# A helical minibinder against a Capnocytophaga DUF4359 protein

The surface this binder covers, on a DUF4359 domain-containing protein from Capnocytophaga, is a patchwork of strands and loops, with aliphatic side chains and tyrosines lying alongside acidic residues. The binder is 91 residues long and meets this surface mainly through its second helix, with some help from the first.

Target sequence: MKSLFLILFFSLYNLCFSQLSTAMQWEKLYRGSIDSVIVVSSSGYTKETSPNIEGFPEEQIVETIKKIHYNKGVKLLNALQQKKSFNEAYPLVNDVCDTFYFYRNGQQKMTLIFIFSTKAVTIYRGDDLIFAGSATPFLQKKIGKTLGYNFRKIERLNR

Starting binder: MTQLEEVRAKKDELSPTREKVEESIDKLEQAIEADKEAGREPDPENVAVLAILRIRNRIQNMLWDVLVKMEEMLEREERIARGEEPPEEAA

Co-folded model of the target and the binder:
Amino acid sequence: MKSLFLILFFSLYNLCFSQLSTAMQWEKLYRGSIDSVIVVSSSGYTKETSPNIEGFPEEQIVETIKKIHYNKGVKLLNALQQKKSFNEAYPLVNDVCDTFYFYRNGQQKMTLIFIFSTKAVTIYRGDDLIFAGSATPFLQKKIGKTLGYNFRKIERLNR
Amino acid sequence: MTQLEEVRAKKDELSPTREKVEESIDKLEQAIEADKEAGREPDPENVAVLAILRIRNRIQNMLWDVLVKMEEMLEREERIARGEEPPEEAA
């Protein structure tokens, strides 16, 4: 009886939130080699997706730049080539994010953007948006290992 | 509400906020440039706020790109459903 109510509530919950994504353009995904990865991480507090900026609201957003060992970058790139990395639900909320730039010979080959709060992911090839959706636990673990983070611990601390 | 209506509503919500951020960036850039041209050090508060707004604008533009792509996809799906466009483009 309680399990039926939880299943029904979960189903209604999903109906109330966006179930939108773009289709993954697998043919455009970069599958070549890389020799460097740069992560630009934004962090801090935003009031919401659409704060009033008149009077200069009290937002505290900073960016940090980190070079990633290329072998971690290759593992992340390999994960991005797997269907099990993605769900087809993109939360329509902007927030601070981690942006991974994948390079070969000084040329940017692909960009992954991850929003920790919603698990949203977008993938660009150059200026071409080739996917928007969300990261499964499999991909979240790969992203966390790439950044050197334990996302379960971070979620507990950010409550 | 259809998915296309939801996407359009989100674009309508984001558009004026994004425009305000871009206007504020322009005003701060002009104020900082005017200080530099007058031989003054730019106001450090303006520099700090500009940096924050640029990050916010980048984040807004990521969501905007997604919304535009979703709208294009959903509009094409409606044209196919109405028989105004053939569905074999992916072939």
């Amino acid at each position: 009886m309680k399990s039926l109510f939880l299943i029904l509530f979960f189903s209604l919950y999903n109906l109330c939130f966006s179930q939108l994504s773009t289709a993954m353009q697998w043919e455009k995904l970069y599958r070549g080699s890389i020799d460097s990865v740069i992560v630009v991480s934004s962090s801090g507090y935003t009031k919401e997706t659409s704060p009033n900026i008149e009077g200069f609201p009290e937002e505290q957003i900073v960016e940090t730049i980190k070079k990633i060992h290329y072998n971690k970058g290759v593992k992340l790139l390999n994960a991005l080539q797997q269907k099990k990395s993605f769900n087809e639900a993109y939360p329509l909320v902007n927030d601070v994010c981690d942006t991974f730039y994948f390079y070969r010979n000084g040329q940017q080959k692909m960009t992954l953007i991850f929003i920790f709060s919603t698990k949203a992911v977008t993938i660009y090839r150059g200026d071409d948006l080739i996917f928007a959706g969300s990261a499964t636990p499999f991909l979240q673990k790969k992203i966390g290992k790439t950044l050197g983070y334990n996302f379960r611990k971070i979620e507990r601390l950010n409550r | 509400m259809t998915q296309l209506e939801e996407v359009r509503a989100k674009k309508d919500e984001l558009s004026p906020t994004r425009e305000k951020v871009e206007e504020s960036i322009d005003k701060l850039e002009q104020a900082i440039e005017a200080d530099k041209e007058a031989g003054r050090e730019p106001d450090p508060e303006n520099v700090a706020v500009l940096a924050i707004l640029r990050i916010r604008n980048r984040i807004q533009n990521m969501l905007w790109d997604v919304l535009v792509k979703m709208e294009e996809m959903l509009e094409r799906e409606e044209r196919i459903a109405r028989g105004e466009e053939p569905p074999e483009e992916a072939a």

All structures and outcomes here are computed, and none has been confirmed by experiment. Each candidate is made from, and compared with, the reference, meaning the best design so far. Mutations are always in the binder.

## 1. Gln3 to Val

Gln3, at the start of the first helix, rests against target Leu20. With Val here, the binder should bind less avidly than the reference, so Gln stays. The variant has no reliable placement; perhaps the short, branched valine reaches Leu20 poorly or suits the helix less well.

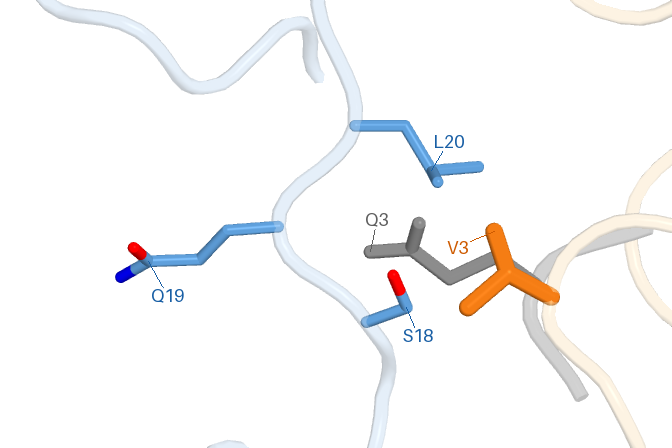
Gln3 to Val near target Ser18, Gln19 and Leu20, with the old side chain gray, the new one orange and target residues blue. In every panel, a dashed line is a polar contact in that particular model; the description keeps to bonds found in a majority of the models.

## 2. Met62 to Trp

Met62, in the second helix, lies against Ile113 on a target strand. Relative to the reference, Trp is predicted to lower affinity sharply. No convincing complex emerges, and I suspect a rigid indole cannot fit where the flexible methionine does.

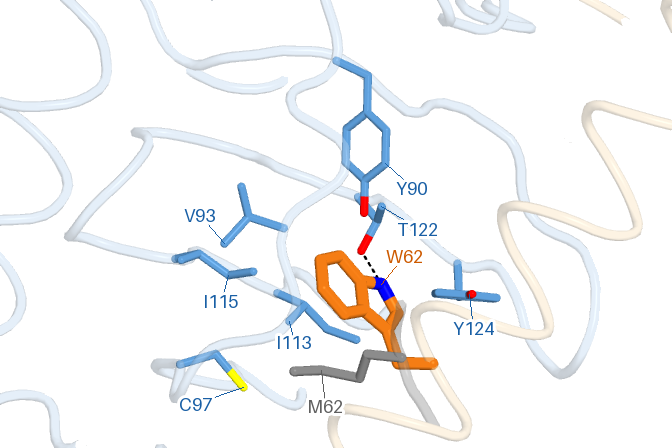
Met62 to Trp among target Tyr90, Ile113, Thr122 and Tyr124.

## 3. Val66 to Gln

One turn along, Val66 touches target Tyr90 and Leu129. Set against the reference, the Gln variant's predicted binding is far worse. Its position is uncertain, but a longer, polar side chain would plausibly pay to shed water in this hydrophobic spot.

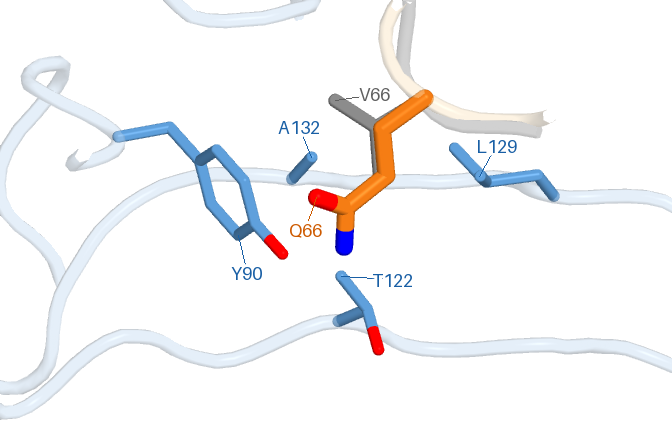
Val66 to Gln, overlaid on the reference pose, with target Tyr90, Thr122, Leu129 and Ala132.

## 4. Arg56 to Val

Arg56, on the second helix, lies against target loop residue Glu59 and forms a salt bridge with it. The Val mutant should bind far less avidly than the reference. It cannot be placed with confidence; losing the charge pair is a likely cost, and valine's low helix propensity may add to it.

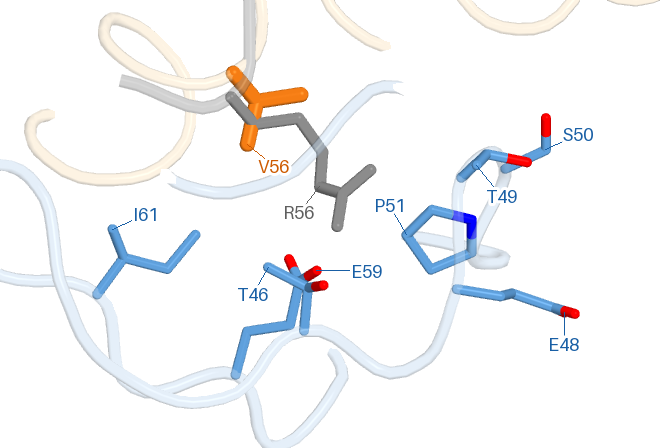
Arg56 to Val, overlaid on the reference pose, near target Thr46, Glu48, Glu59 and Ile61.

## 5. Glu13 to Asp

Glu13, on the first helix, makes no lasting contact with the target. The binder with Asp should bind about as avidly as the reference, which stays unchanged. Asp13 likewise engages nothing steadily, which may explain the tolerance. The hydrogen bond from binder Lys10 to the backbone of target Leu92 disappears without evident cost.

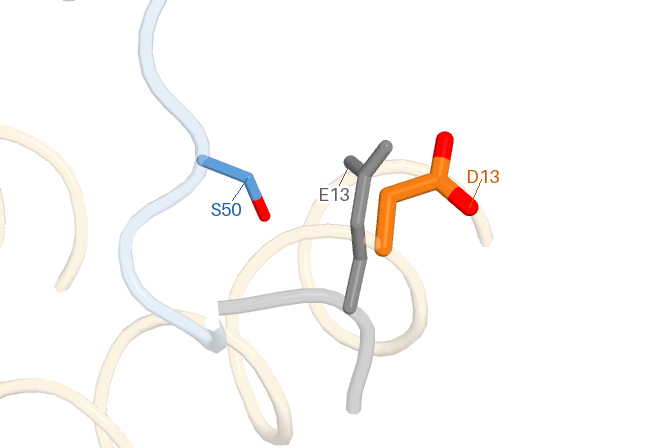
Glu13 to Asp, shown with target Ser50.

## 6. Ile59 to Val

Ile59, in the second helix, sits on target loop residues Asp95 and Val96. Against the reference, Val greatly lowers the computed affinity. The bound arrangement is unresolved, but since valine is just a carbon smaller, reach toward this loop probably matters.

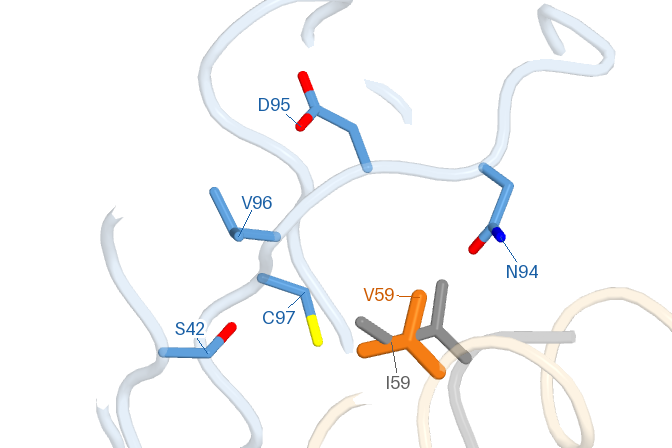
Ile59 to Val beside target Ser42, Asn94, Asp95 and Val96.

## 7. Leu53 to Val and Ile55 to Tyr

Both are in the second helix: Leu53 has no regular partner on the target, while Ile55 lies across target strand residues Ile61, Val62 and Glu63. Compared with the reference, the double variant's predicted binding is much worse. It yields no trustworthy pose. Tyrosine may crowd the strand, or valine may unsettle the helix, and the effects cannot be separated.

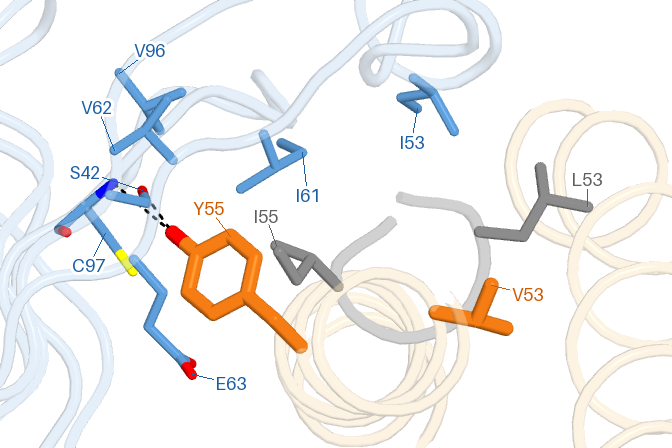
Ile55 to Tyr and Leu53 to Val, with target Ile53, Ile61, Val62 and Glu63.

## 8. Ile59 to Leu

This mutation swaps Ile59, the residue on target Asp95 and Val96, for its isomer. The Leu mutant should bind more avidly than the reference, and it becomes the new reference. Leu59 keeps Val96 but no longer leans on Asp95, so the contacts alone do not explain the gain. Moving the branch away from the backbone may improve the fit and favor the helix.

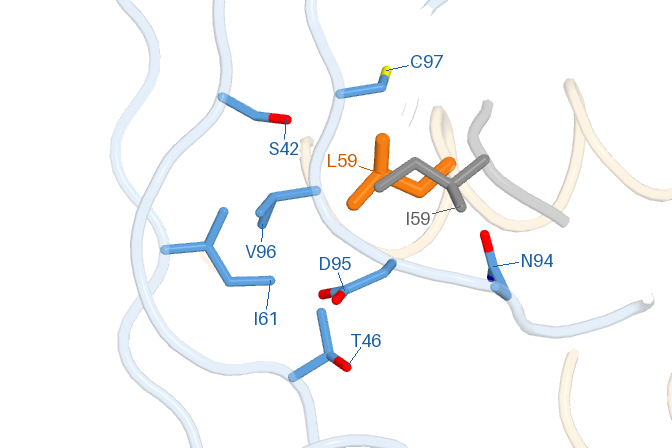
Ile59 to Leu among target Ser42, Ile61, Asn94, Asp95 and Val96.

## 9. Leu63 to Phe

Leu63, a turn further on, touches target Asn94. With Phe here, the binder should bind far more avidly than the reference, and the mutation is carried forward with Leu59. The ring spreads over target Tyr90, Leu92, Val93 and Asn94. Binder Leu59 also gains contact with target Ser42 and a hydrogen bond from its own backbone to target Asn94. My reading is that the broad aromatic face fills space leucine leaves open and seats the helix better against the loop.

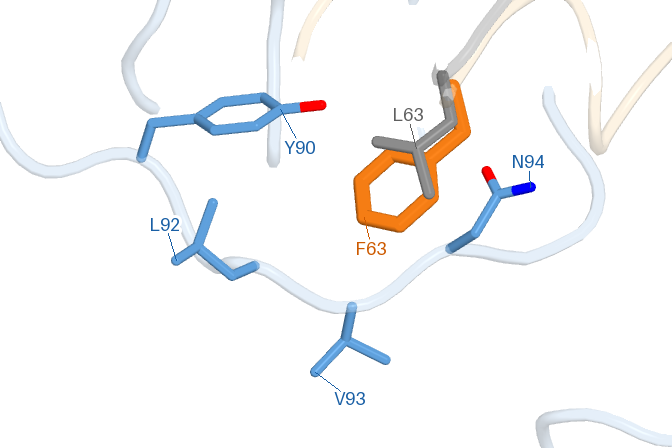
Leu63 to Phe with target Tyr90, Leu92, Val93 and Asn94.

## 10. Arg58 to His and Val66 to Ile

On the second helix, Arg58 forms a salt bridge with target Glu63, and Val66 now nestles among target Tyr90, Thr122 and Tyr124. Together the mutations are expected to drop affinity far below that of the reference. No dependable structure results. Histidine is shorter than arginine and mostly neutral, while isoleucine adds bulk to a possibly snug site; either or both could be responsible.

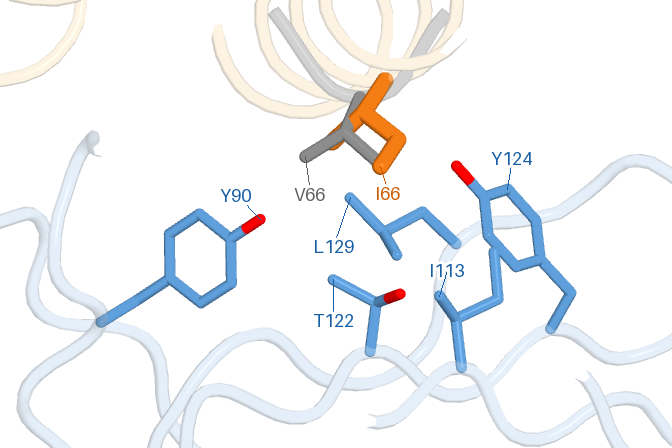
Val66 to Ile among target Tyr90, Ile113, Thr122, Tyr124 and Leu129.

## 11. Phe63 to Val

Phe63 covers target Tyr90 and the loop from Leu92 to Asn94. Weighed against the reference, the Val variant's modelled binding is far worse, so Phe stays. Although the variant's placement is doubtful, the trend across Val, Leu and Phe suggests that this site needs a side chain large enough to span the patch.

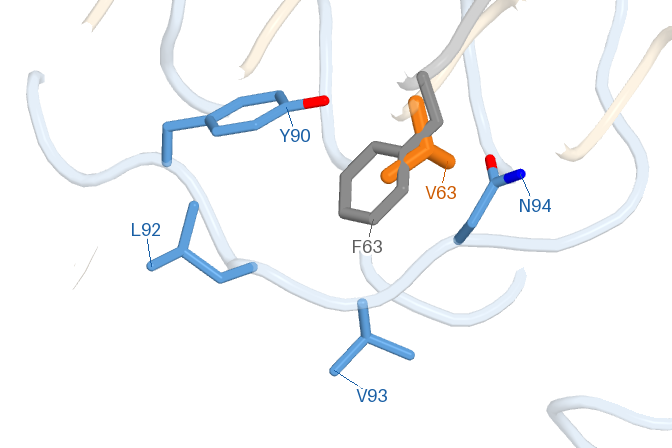
Phe63 to Val, overlaid on the reference pose, with target Tyr90, Leu92, Val93 and Asn94.

## 12. Lys10 to Met

Lys10 reaches from the first helix to lie along target Leu92 and hydrogen bond to its backbone. The Met mutant should bind much less avidly than the reference. Met10 still touches Leu92, but the hydrogen bond is gone, the binder shifts, and its Ile52 leaves target Glu59. Candidate 5 loses the same bond harmlessly, so lysine's charge may matter beyond that bond.

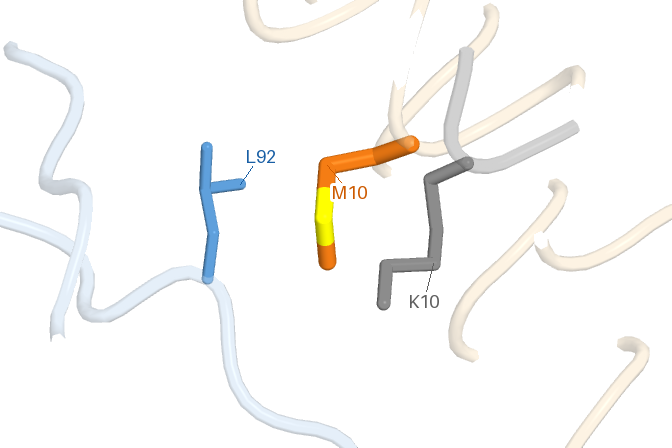
Lys10 to Met beside target Leu92.

## 13. Glu6 to Gln and Leu59 to Phe

Glu6, on the first helix, only grazes target Leu92; Leu59 contacts target Ser42, Ile61 and Val96, with its backbone bonded to Asn94. The binder with both mutations should bind far less avidly than the reference. Gln6 brushes target Ser18, Gln19, Leu20 and Leu92. Phe59 keeps leucine's partners and adds target Cys97, but binder Ile55 loses target Val62. The ring may wedge the helix off that strand, though it is not tested alone.

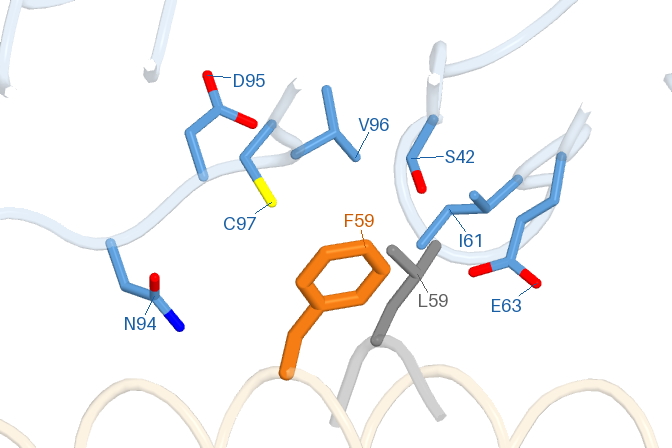
Leu59 to Phe among target Ser42, Ile61, Asn94, Val96 and Cys97.

## 14. Glu6 to Gln and Met70 to Leu

Glu6 skims target Leu92, while Met70, late in the second helix, meets target Tyr90 and Ala132. With the reference as baseline, the pair raises predicted affinity, and both are carried forward. Gln6 lightly touches target Phe17, Ser18, Gln19 and Leu92, and Leu70 settles against target Leu20, Tyr90 and Leu129. Leucine may suit that hydrophobic cluster, but neither mutation is isolated. Since Gln6 is tolerated here, Phe59 looks the likelier liability in candidate 13.

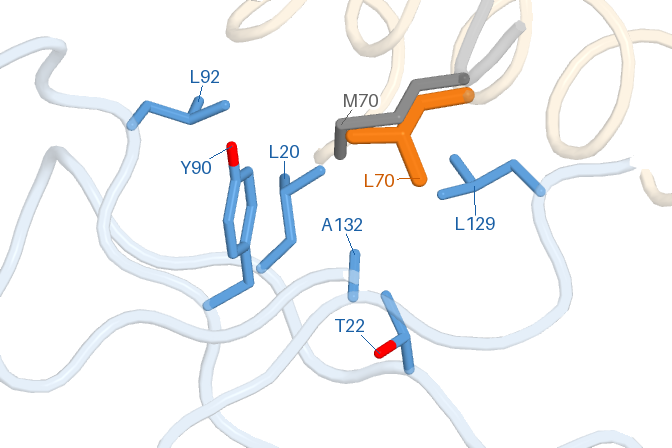
Met70 to Leu with target Leu20, Tyr90, Leu129 and Ala132.

## 15. Leu53 to Met

Leu53, in the second helix, has no persistent contact with the target. Compared with the reference, the Met variant's computed binding is roughly equivalent, and Leu is retained. Met53 also stays out of steady contact, so exchanging these helix-friendly hydrophobic residues probably changes little.

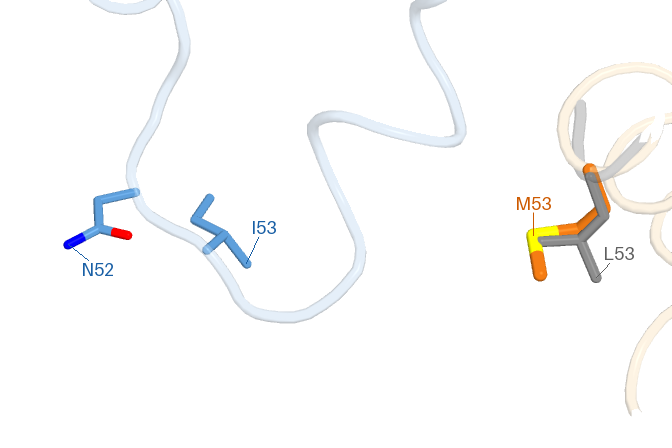
Leu53 to Met, shown with target Asn52 and Ile53.

## 16. Lys10 to Trp

Lys10 still rests on target Leu92 and bonds to its backbone. The Trp mutant should bind far less avidly than the reference. Its docking is too uncertain to read, but like methionine it removes the charged tip, and its bulk may be a further burden.

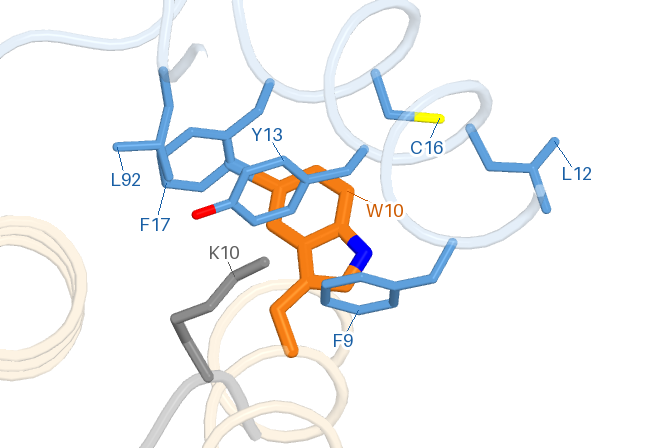
Lys10 to Trp with target Tyr13, Cys16, Phe17 and Leu92.

## What this target wants

The best-ranked design is candidate 14, which carries Glu6 to Gln, Ile59 to Leu, Leu63 to Phe and Met70 to Leu. Its interface is confidently modelled, and its predicted binding is far better than the starting binder's.

Final sequence: MTQLEQVRAKKDELSPTREKVEESIDKLEQAIEADKEAGREPDPENVAVLAILRIRNRLQNMFWDVLVKLEEMLEREERIARGEEPPEEAA

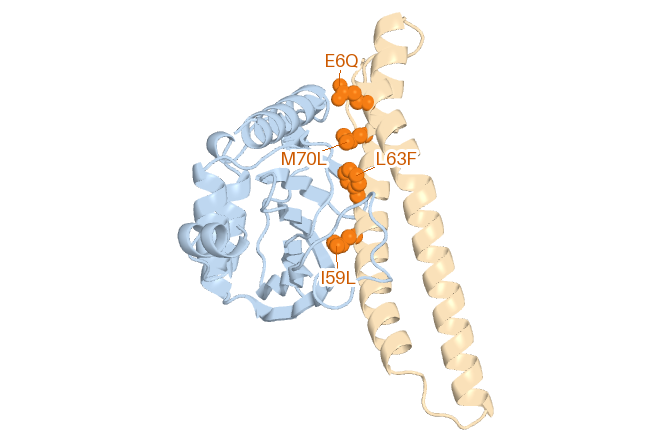
The final complex, with the target pale blue, the binder pale orange and side chains that differ from the start as orange spheres.

The predictions favor a closely fitted hydrophobic stripe along the binder's second helix. The clearest preferences are Phe63, a broad ring over the target's Leu92 to Asn94 loop, and Leu59, a medium aliphatic against target Ser42 and Val96. Around them, binder Ile55 covers the target's Ile61 to Glu63 strand, flexible Met62 meets target Ile113, and small Val66 fits by target Tyr90 and Tyr124. Binder Leu70, favored in combination with Gln6, extends the stripe to target Leu20 and Leu129.

Polar residues line the edges. The predictions favor keeping binder Lys10 at target Leu92 and binder Gln3 at target Leu20 and Ser21. Binder Arg56 also seems worth keeping, although its initial salt bridge is not among the final contacts. Binder Arg58, Asp65 and Lys69 pair respectively with target Glu63, Tyr124 and the Asp127 backbone, but none is varied alone.

The predictions disfavor shrinking binder position 59 or 63 to valine, putting tryptophan at 62 or glutamine at 66, and trading the charge at 10 or 56 for a hydrophobic group. Aromatics at 55 and 59 are suspect too, though only from paired mutations. Added bulk appears to help only where the target has room for it.